Client: The target is a DUF6935 domain-containing protein from Clostridia: MNTFQFQTLPKNVEELKAYPLSTPHASAALLILAFCRYVENKEDGLAMLDYLNGPANLSNMDKQFLRDRFIDKPYLPFSYFRGATPDNNYTPSQPYTIDVYDWVYTMEQGYTKVFLQSGGADSQRPVILRQKGNEHFVWEYAGIVSGIRIPKKDDPWA

The starting nanobody, numbered sequentially along its chain, is: QVQLVESGGGLVQAGGSLRLSCAASGRPTRILTMGWFRQAPGKERDIVAAIRLENGKAYYADSVKGRFTISRDNAKNTVYLQMNSLKPEDTAVYYCNAFAEDESTNTFTDSWGQGTQVTVSS

Modelled complex:
């Protein structure tokens, strides 16, 4: 398990580049930061995500998928920070802290699966990273953008 | 945790130069990246430059490319920002930043300096 703590969240791709992509865990944590920006500023978030996708770049299908997953769900990426739960409307503890968990198995060479814990899900969510040289790029992220419980303020039965 | 001390700020006329320094100290940790951010009055804090300590690869904001140079001295755990052709819009508090790993806890944390004022008069 690797833990990542941020005093502030990056606002754009230039600030995101201050953090290395030297481990799959780091790239998975940065993915959450990019999603946090996406729900606040789509254009900045897309540029950050495009960078984290590396040589693959985001397709129009990827962009449509992201729009559909995050519509009316600005809370979703914030659910992956420590202290963020439905009961506190996904308000993170400070500093912004993400725990990235190891997988007990291995993938084929060049790929690594890691796990993130949302306060709005009962099971950990996977991210797959693909290595190019000394850097790790996001290969698959769909598992972290689905199945997150709504916050208390949005729950009609709360 | 990494401690960061900035120096080299001050008042300079437009077209002039300044050199900022940031010395890192504290418990043994692996520093991965050091860099500079700045915050002008009434604005958000923005990145200026960053450098990877393992290989010296540098990154710059578009607004400073060709005018500013970040460099490192690994023997002193220090990074420098050489600021040339300064403009009034470069006026800001400049903050040193470091991203480091504590291998004993597998924890990665950013650290920030107190800031140093740079004022560019017209």
């Amino acid at each position: 398990m690797n833990t990542f703590q941020f005093q502030t969240l990056p606002k754009n791709v230039e600030e995101l580049k201050a953090y290395p992509l030297s481990t799959p865990h780091a790239s998975a944590a940065l993915l959450i930061l990019a999603f946090c920006r996406y729900v606040e500023n789509k254009e900045d978030g897309l540029a950050m995500l495009d960078y984290l996708n590396g040589p693959a770049n985001l397709s129009n299908m990827d962009k449509q998928f992201l729009r559909d997953r995050f519509i009316d769900k600005p809370y979703l990426p914030f659910s992956y920070f420590r202290g963020a739960t439905p009961d506190n409307n996904y308000t993170p503890s400070q500093p912004y802290t993400i725990d990235v968990y190891d997988w007990v198995y291995t993938m084929e060479q060049g790929y690594t699966k890691v796990f993130l814990q949302s306060g709005g899900a009962d099971s950990q969510r996977p991210v797959i990273l693909r290595q190019k040289g000394n850097e790790h790029f996001v290969w698959e992220y769909a598992g972290i953008v689905s199945g997150i419980r709504i916050p208390k303020k949005d729950d009609p039965w709360a | 945790q990494v401690q960061l001390v900035e120096s080299g700020g001050g008042l300079v006329q437009a077209g002039g130069s300044l050199r900022l320094s940031c010395a890192a100290s504290g418990r043994p940790t692996r520093i991965l990246t050091m860099g500079w951010f700045r915050q002008a009055p009434g604005k958000e804090r923005d990145i200026v430059a960053a450098i990877r300590l393992e290989n010296g690869k540098a990154y710059y904001a578009d607004s400073v490319k060709g005018r500013f140079t970040i460099s490192r001295d690994n023997a002193k755990n220090t990074v420098y920002l050489q600021m040339n052709s300064l403009k009034p819009e470069d006026t800001a508090v400049y903050y040193c930043n470091a991203f480091a790993e504590d291998e004993s806890t597998n924890t990665f944390t950013d650290s920030w300096g107190q800031g140093t004022q740079v004022t560019v008069s017209s």

Consultant: All structures and outcomes here are computed predictions, untested by experiment.

Client: The first candidate changes the binder's Phe99 to Leu and Asp110 to Phe, both in CDR3. What happens?

Consultant: Phe99 rests against the target's Tyr19 and Pro20, while Asp110 touches Phe6 and Gln7 and hydrogen-bonds to the backbone of Gln5 and Gln7. The pair is predicted to impair binding severely. No reliable pose emerges, and neither substitution can be blamed alone.

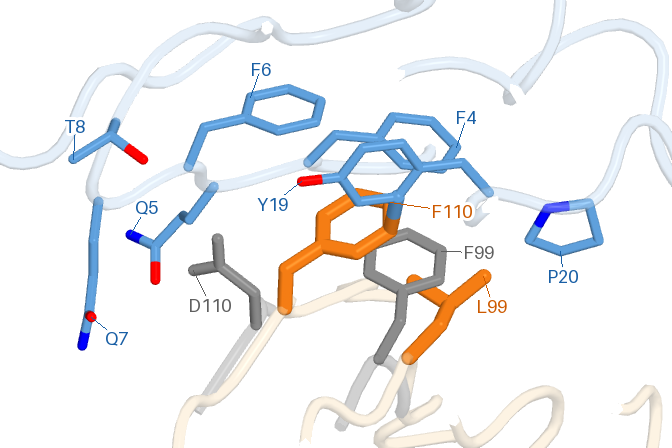
Phe99 to Leu and Asp110 to Phe, with old side chains gray, new ones orange, and target residues including Phe6, Gln7 and Tyr19 blue. These views use one predicted model apiece and draw its polar contacts as dashes; the text counts only contacts that most of the models share.

Client: What about Thr33 to Pro in CDR1?

Consultant: Thr33 touches the target's Ala18 and hydrogen-bonds to its backbone. This candidate is predicted to bind far worse, and cannot be placed with confidence. Proline lacks the hydroxyl and constrains the backbone, either of which could matter.

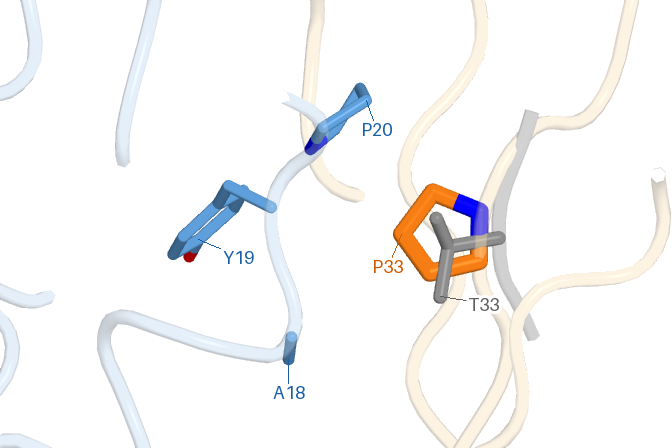
Thr33 to Pro beside target Ala18, Tyr19 and Pro20.

Client: And Asp110 to Gln?

Consultant: Asp110 lies along the target's Gln5, Phe6 and Gln7. The substitution is predicted to improve binding, and this candidate becomes the baseline. Glutamine keeps the hydrogen bonds to Gln5 and Gln7 and adds others to target Tyr19 and the Thr8 backbone, although binder Thr109 loses its bond to Gln5. The longer, neutral amide probably helps because it reaches farther and can donate hydrogen bonds as well as accept them.

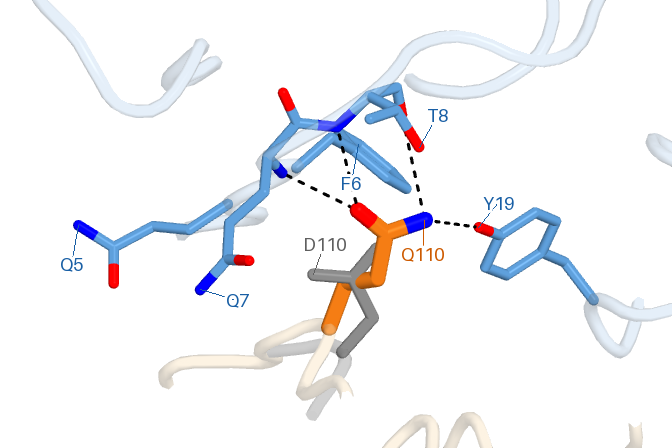
Asp110 to Gln among target Gln5, Gln7, Thr8 and Tyr19.

Client: How does Ala50 to Asp fare in CDR2?

Consultant: Ala50 sits against Ala18 on a target helix. The change is predicted to destabilize the complex greatly. There is no dependable pose, but a snug contact between methyl groups would plausibly leave little room for a larger, charged group.

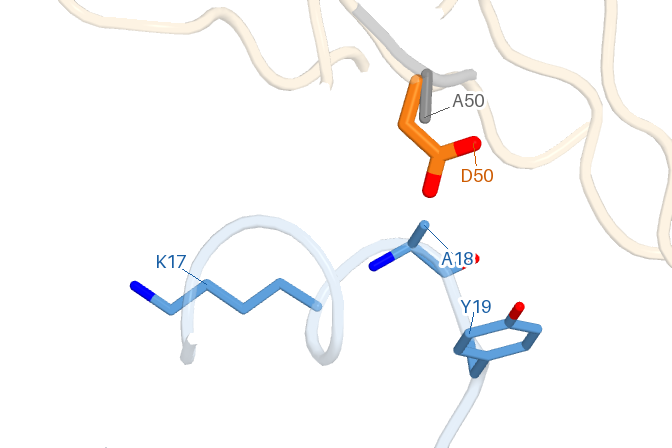
Ala50 to Asp, overlaid on the earlier pose, near target Lys17, Ala18 and Tyr19.

Client: What does Gln110 to Ile do?

Consultant: Gln110 touches target Phe6 and bonds with Gln5, Gln7, Thr8 and Tyr19. Isoleucine is predicted to diminish binding sharply. Its placement is uncertain, though a branched hydrocarbon cannot supply the amide's hydrogen bonds, which may explain the loss.

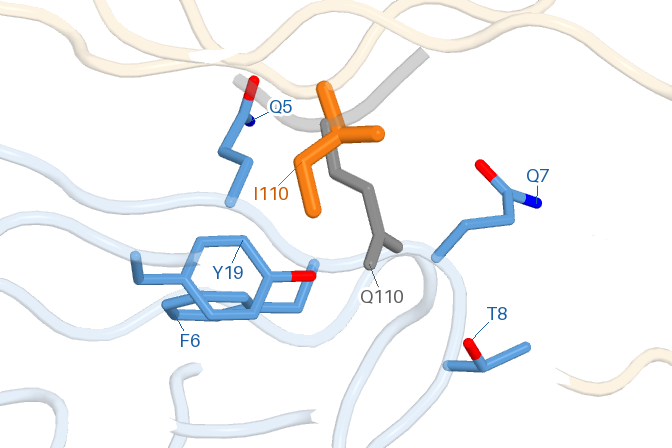
Gln110 to Ile with target Phe6, Gln7, Thr8 and Tyr19.

Client: Suppose we combine Ala50 to His with Phe108 to Pro?

Consultant: Ala50 meets target Ala18. Phe108, in CDR3, lies against Asn2 and Phe4 of a target strand and pairs its backbone with Thr3 and Gln5. The combination is predicted to be highly damaging, leaving no trustworthy pose. Histidine may crowd Ala18, and proline lacks the backbone NH used in strand pairing, but their effects cannot be separated.

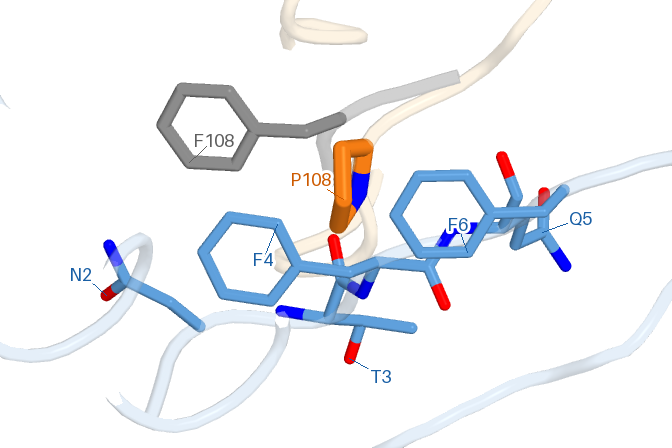
Phe108 to Pro, overlaid on the earlier pose, along target Asn2 through Phe6.

Client: And Thr33 to Asp together with Gln110 to Asp?

Consultant: Thr33 bonds to the backbone of target Ala18, and Gln110 to Gln5, Gln7, Thr8 and Tyr19. This candidate is predicted to bind much worse than the baseline, with its contacts unresolved. It undoes the earlier gain at 110, and a carboxylate at 33 may also be a poor partner for a backbone carbonyl.

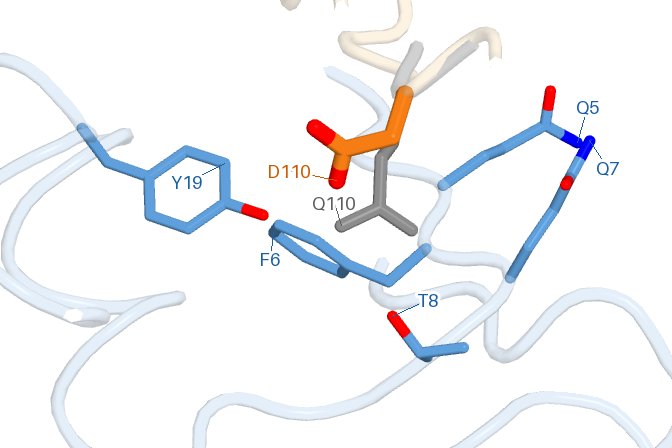
Gln110 to Asp, overlaid on the earlier pose, near target Gln7, Thr8 and Tyr19.

Client: What comes of Phe99 to Leu with Phe108 to Trp?

Consultant: In the baseline, Phe99 touches target Phe6, Tyr19 and Pro20, and Phe108 touches Asn2 and Phe4. Together the substitutions are predicted to impair binding heavily. Leu99 retains only Tyr19. Trp108 keeps the backbone pairing and Phe4 but trades Asn2 for Tyr19, Pro20 and Ala26, while the binder's framework loses contacts with target Lys11 and Glu15. Leucine may underfill its space, or tryptophan may shift the binder. Both candidates containing Leu99 fare badly, but neither isolates it.

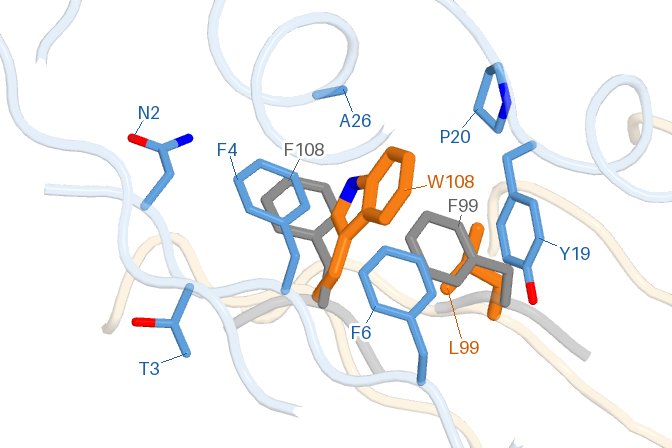
Phe99 to Leu and Phe108 to Trp amid target Phe4, Phe6, Tyr19, Pro20 and Ala26.

Client: How about Gln110 to Leu?

Consultant: The Gln110 side chain bonds to target Tyr19 and the backbone of Gln7 and Thr8. Leucine is predicted to destabilize the complex markedly. It preserves the backbone bond to Gln5 and touches Phe6 and Tyr19, but the side-chain hydrogen bonds vanish. Hydrophobic contact apparently cannot replace them.

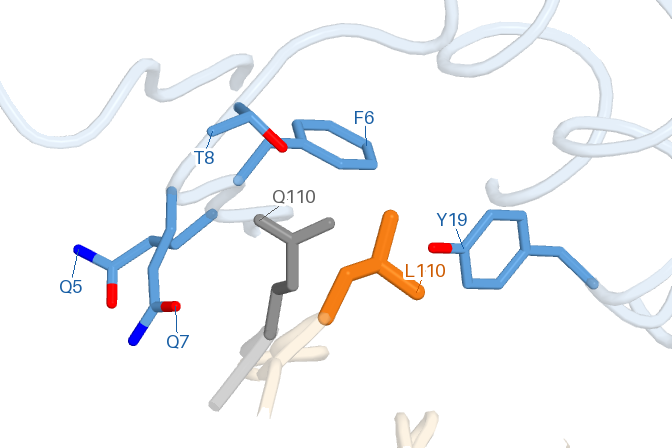
Gln110 to Leu beside target Gln5, Phe6 and Tyr19.

Client: What happens with Asn106 to Ala in CDR3?

Consultant: Asn106 touches target Asn2 and pairs backbone to backbone with Thr3. Alanine is predicted to be tolerated, with no real gain, so the baseline stays. Both contacts survive, suggesting that they do not need the amide. A new salt bridge between binder Arg52 and target Glu135 brings no evident benefit.

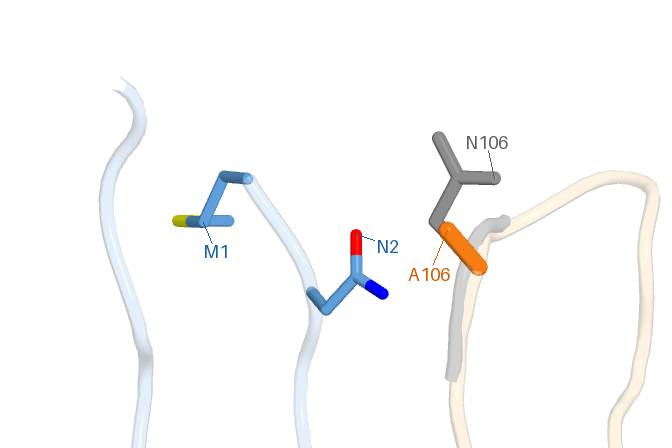
Asn106 to Ala near target Met1 and Asn2.

Client: And Gln110 to Tyr?

Consultant: Gln110 rests on target Phe6 while bonding to Gln5, Gln7, Thr8 and Tyr19. Tyrosine is predicted to be very damaging. No convincing pose results, but the rigid ring is probably too bulky to put its hydroxyl where the amide sits.

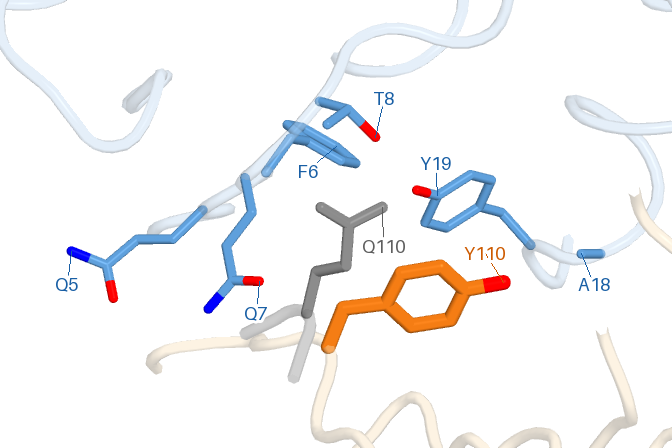
Gln110 to Tyr with target Phe6, Thr8, Ala18 and Tyr19.

Client: What about Arg52 to His plus Phe108 to Tyr?

Consultant: Arg52, in CDR2, touches target Pro20 and bonds to the backbone of Lys17 and Tyr19. Phe108 lies against Asn2 and Phe4. The pair is predicted to boost binding, and both substitutions enter the baseline. His52 keeps Pro20 and the Lys17 bond, and Tyr108 adds a hydrogen bond to Asn2. Binder Thr33 and Tyr59 also regain contact with target Ala18 and Lys17, respectively. A closer fit on the helix or the added hydroxyl could be responsible.

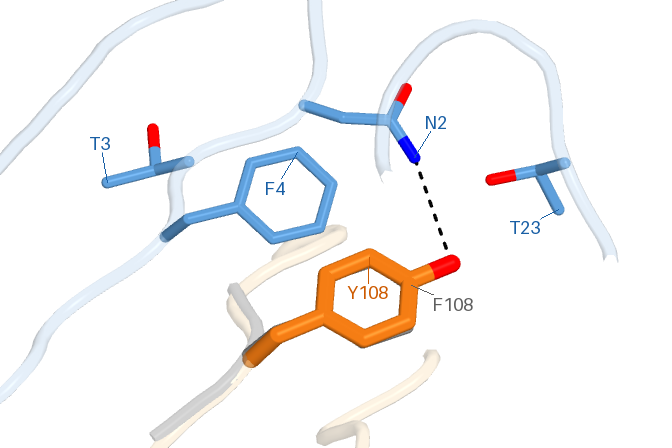
Phe108 to Tyr beside target Asn2, Thr3, Phe4 and Thr23.

Client: How does Thr33 to Ser turn out?

Consultant: Thr33 touches target Ala18 and bonds to its backbone. Serine is predicted to stabilize the complex and is carried forward. It keeps the bond and now touches Pro20, while binder Phe99 exchanges target Pro20 for Phe4. Dropping the methyl while keeping the hydroxyl may let these neighbors settle more comfortably.

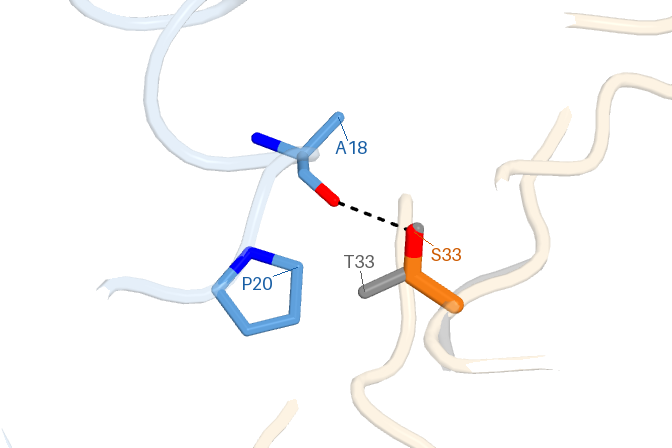
Thr33 to Ser with target Ala18 and Pro20.

Client: What does Asn106 to His change?

Consultant: Asn106 still touches target Asn2 and pairs with the Thr3 backbone. Binding is predicted to be essentially unchanged, so asparagine stays. Histidine makes the same contacts, which fits a position that works mainly through its backbone.

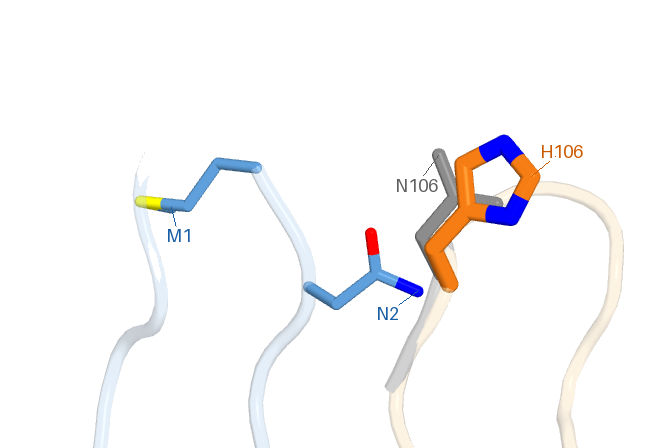
Asn106 to His near target Met1 and Asn2.

Client: And Asn106 to Leu?

Consultant: Asparagine's target partners are again Asn2 and Thr3. This candidate is predicted to bind about as well as the baseline and is not adopted. Leucine keeps both contacts, so polarity seems unimportant here.

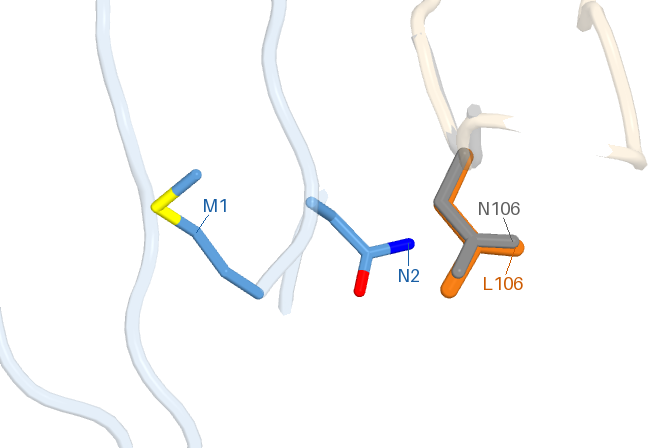
Asn106 to Leu beside target Met1 and Asn2.

Client: What follows from His52 to Leu with Tyr108 to Phe?

Consultant: His52 touches target Pro20 and bonds to the Lys17 backbone. Tyr108 pairs with the strand and touches Asn2 and Phe4, though its hydrogen bond to Asn2 is absent in this baseline. The candidate is predicted to bind worse and is set aside. Leu52 keeps Pro20 but loses the Lys17 bond, whereas Phe108 retains tyrosine's contacts. That points toward position 52, without isolating it.

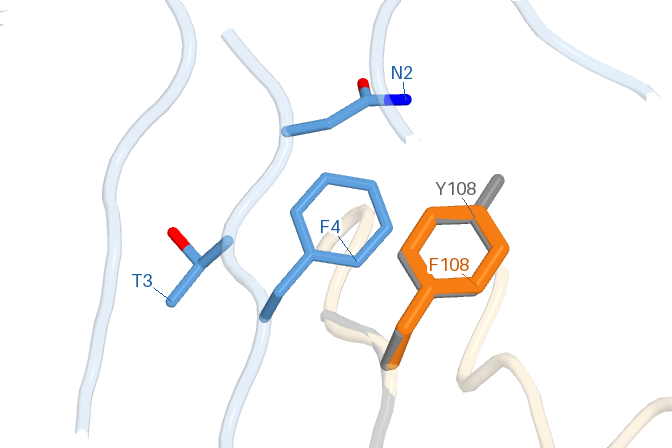
Tyr108 to Phe along target Asn2, Thr3 and Phe4.

Client: How about Thr107 to Lys in CDR3?

Consultant: Thr107 lies against target Thr3 and Gln5. Lysine is predicted to be tolerated but no better, leaving the baseline in place. It keeps both contacts and adds a hydrogen bond to Gln5, perhaps offset by the cost of ordering a flexible side chain.

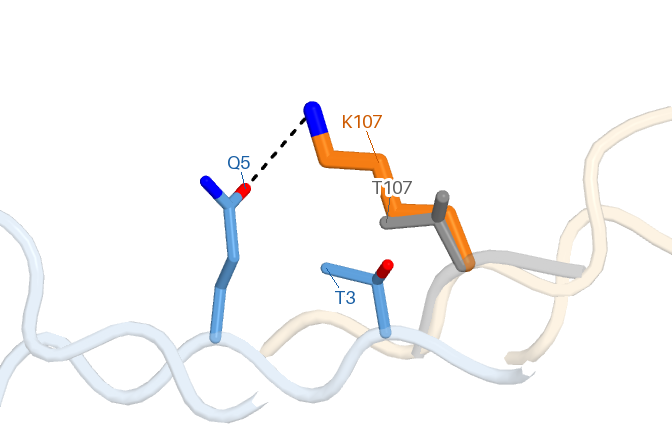
Thr107 to Lys with target Thr3 and Gln5.

Client: Which design comes out best overall?

Consultant: The one carrying Thr33 to Ser, Arg52 to His, Phe108 to Tyr and Asp110 to Gln. It is predicted to bind far better than the starting nanobody, with a confidently modelled interface: QVQLVESGGGLVQAGGSLRLSCAASGRPTRILSMGWFRQAPGKERDIVAAIHLENGKAYYADSVKGRFTISRDNAKNTVYLQMNSLKPEDTAVYYCNAFAEDESTNTYTQSWGQGTQVTVSS

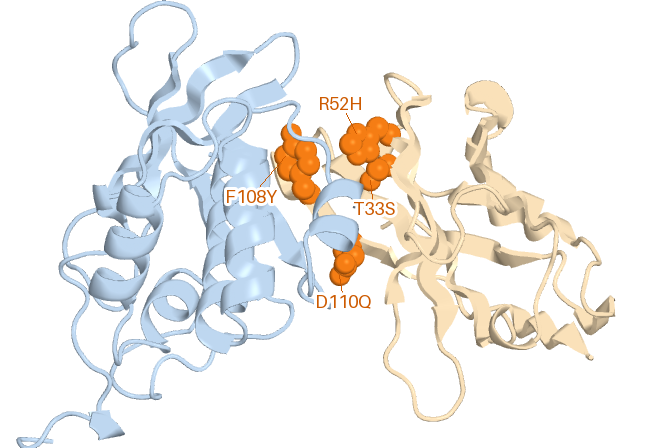
The whole final complex, with the target pale blue, the binder pale orange and side chains that differ from the start as orange spheres.

Client: What does this target want from a binder?

Consultant: The predictions favor a CDR3 that pairs its backbone with the target's Thr3 and Gln5, while CDR1 and CDR2 fit closely around Lys17 to Pro20 and the framework meets Lys11, Glu14 and Glu15. The clearest preference is glutamine at binder position 110, whose amide links target Tyr19 with the backbone of Gln7 and Thr8. They also favor a small hydroxyl side chain at 33 and alanine at 50.

Less certainly, since the evidence comes from paired substitutions, they favor phenylalanine at 99, tyrosine at 108 and a hydrogen-bonding residue such as histidine at 52. Position 106 accepts varied side chains, and 107 accepts lysine. The predictions argue against hydrophobic or aromatic residues at 110, proline at 33 and aspartate at 50, and probably against bulk at 50 or proline within the paired strand.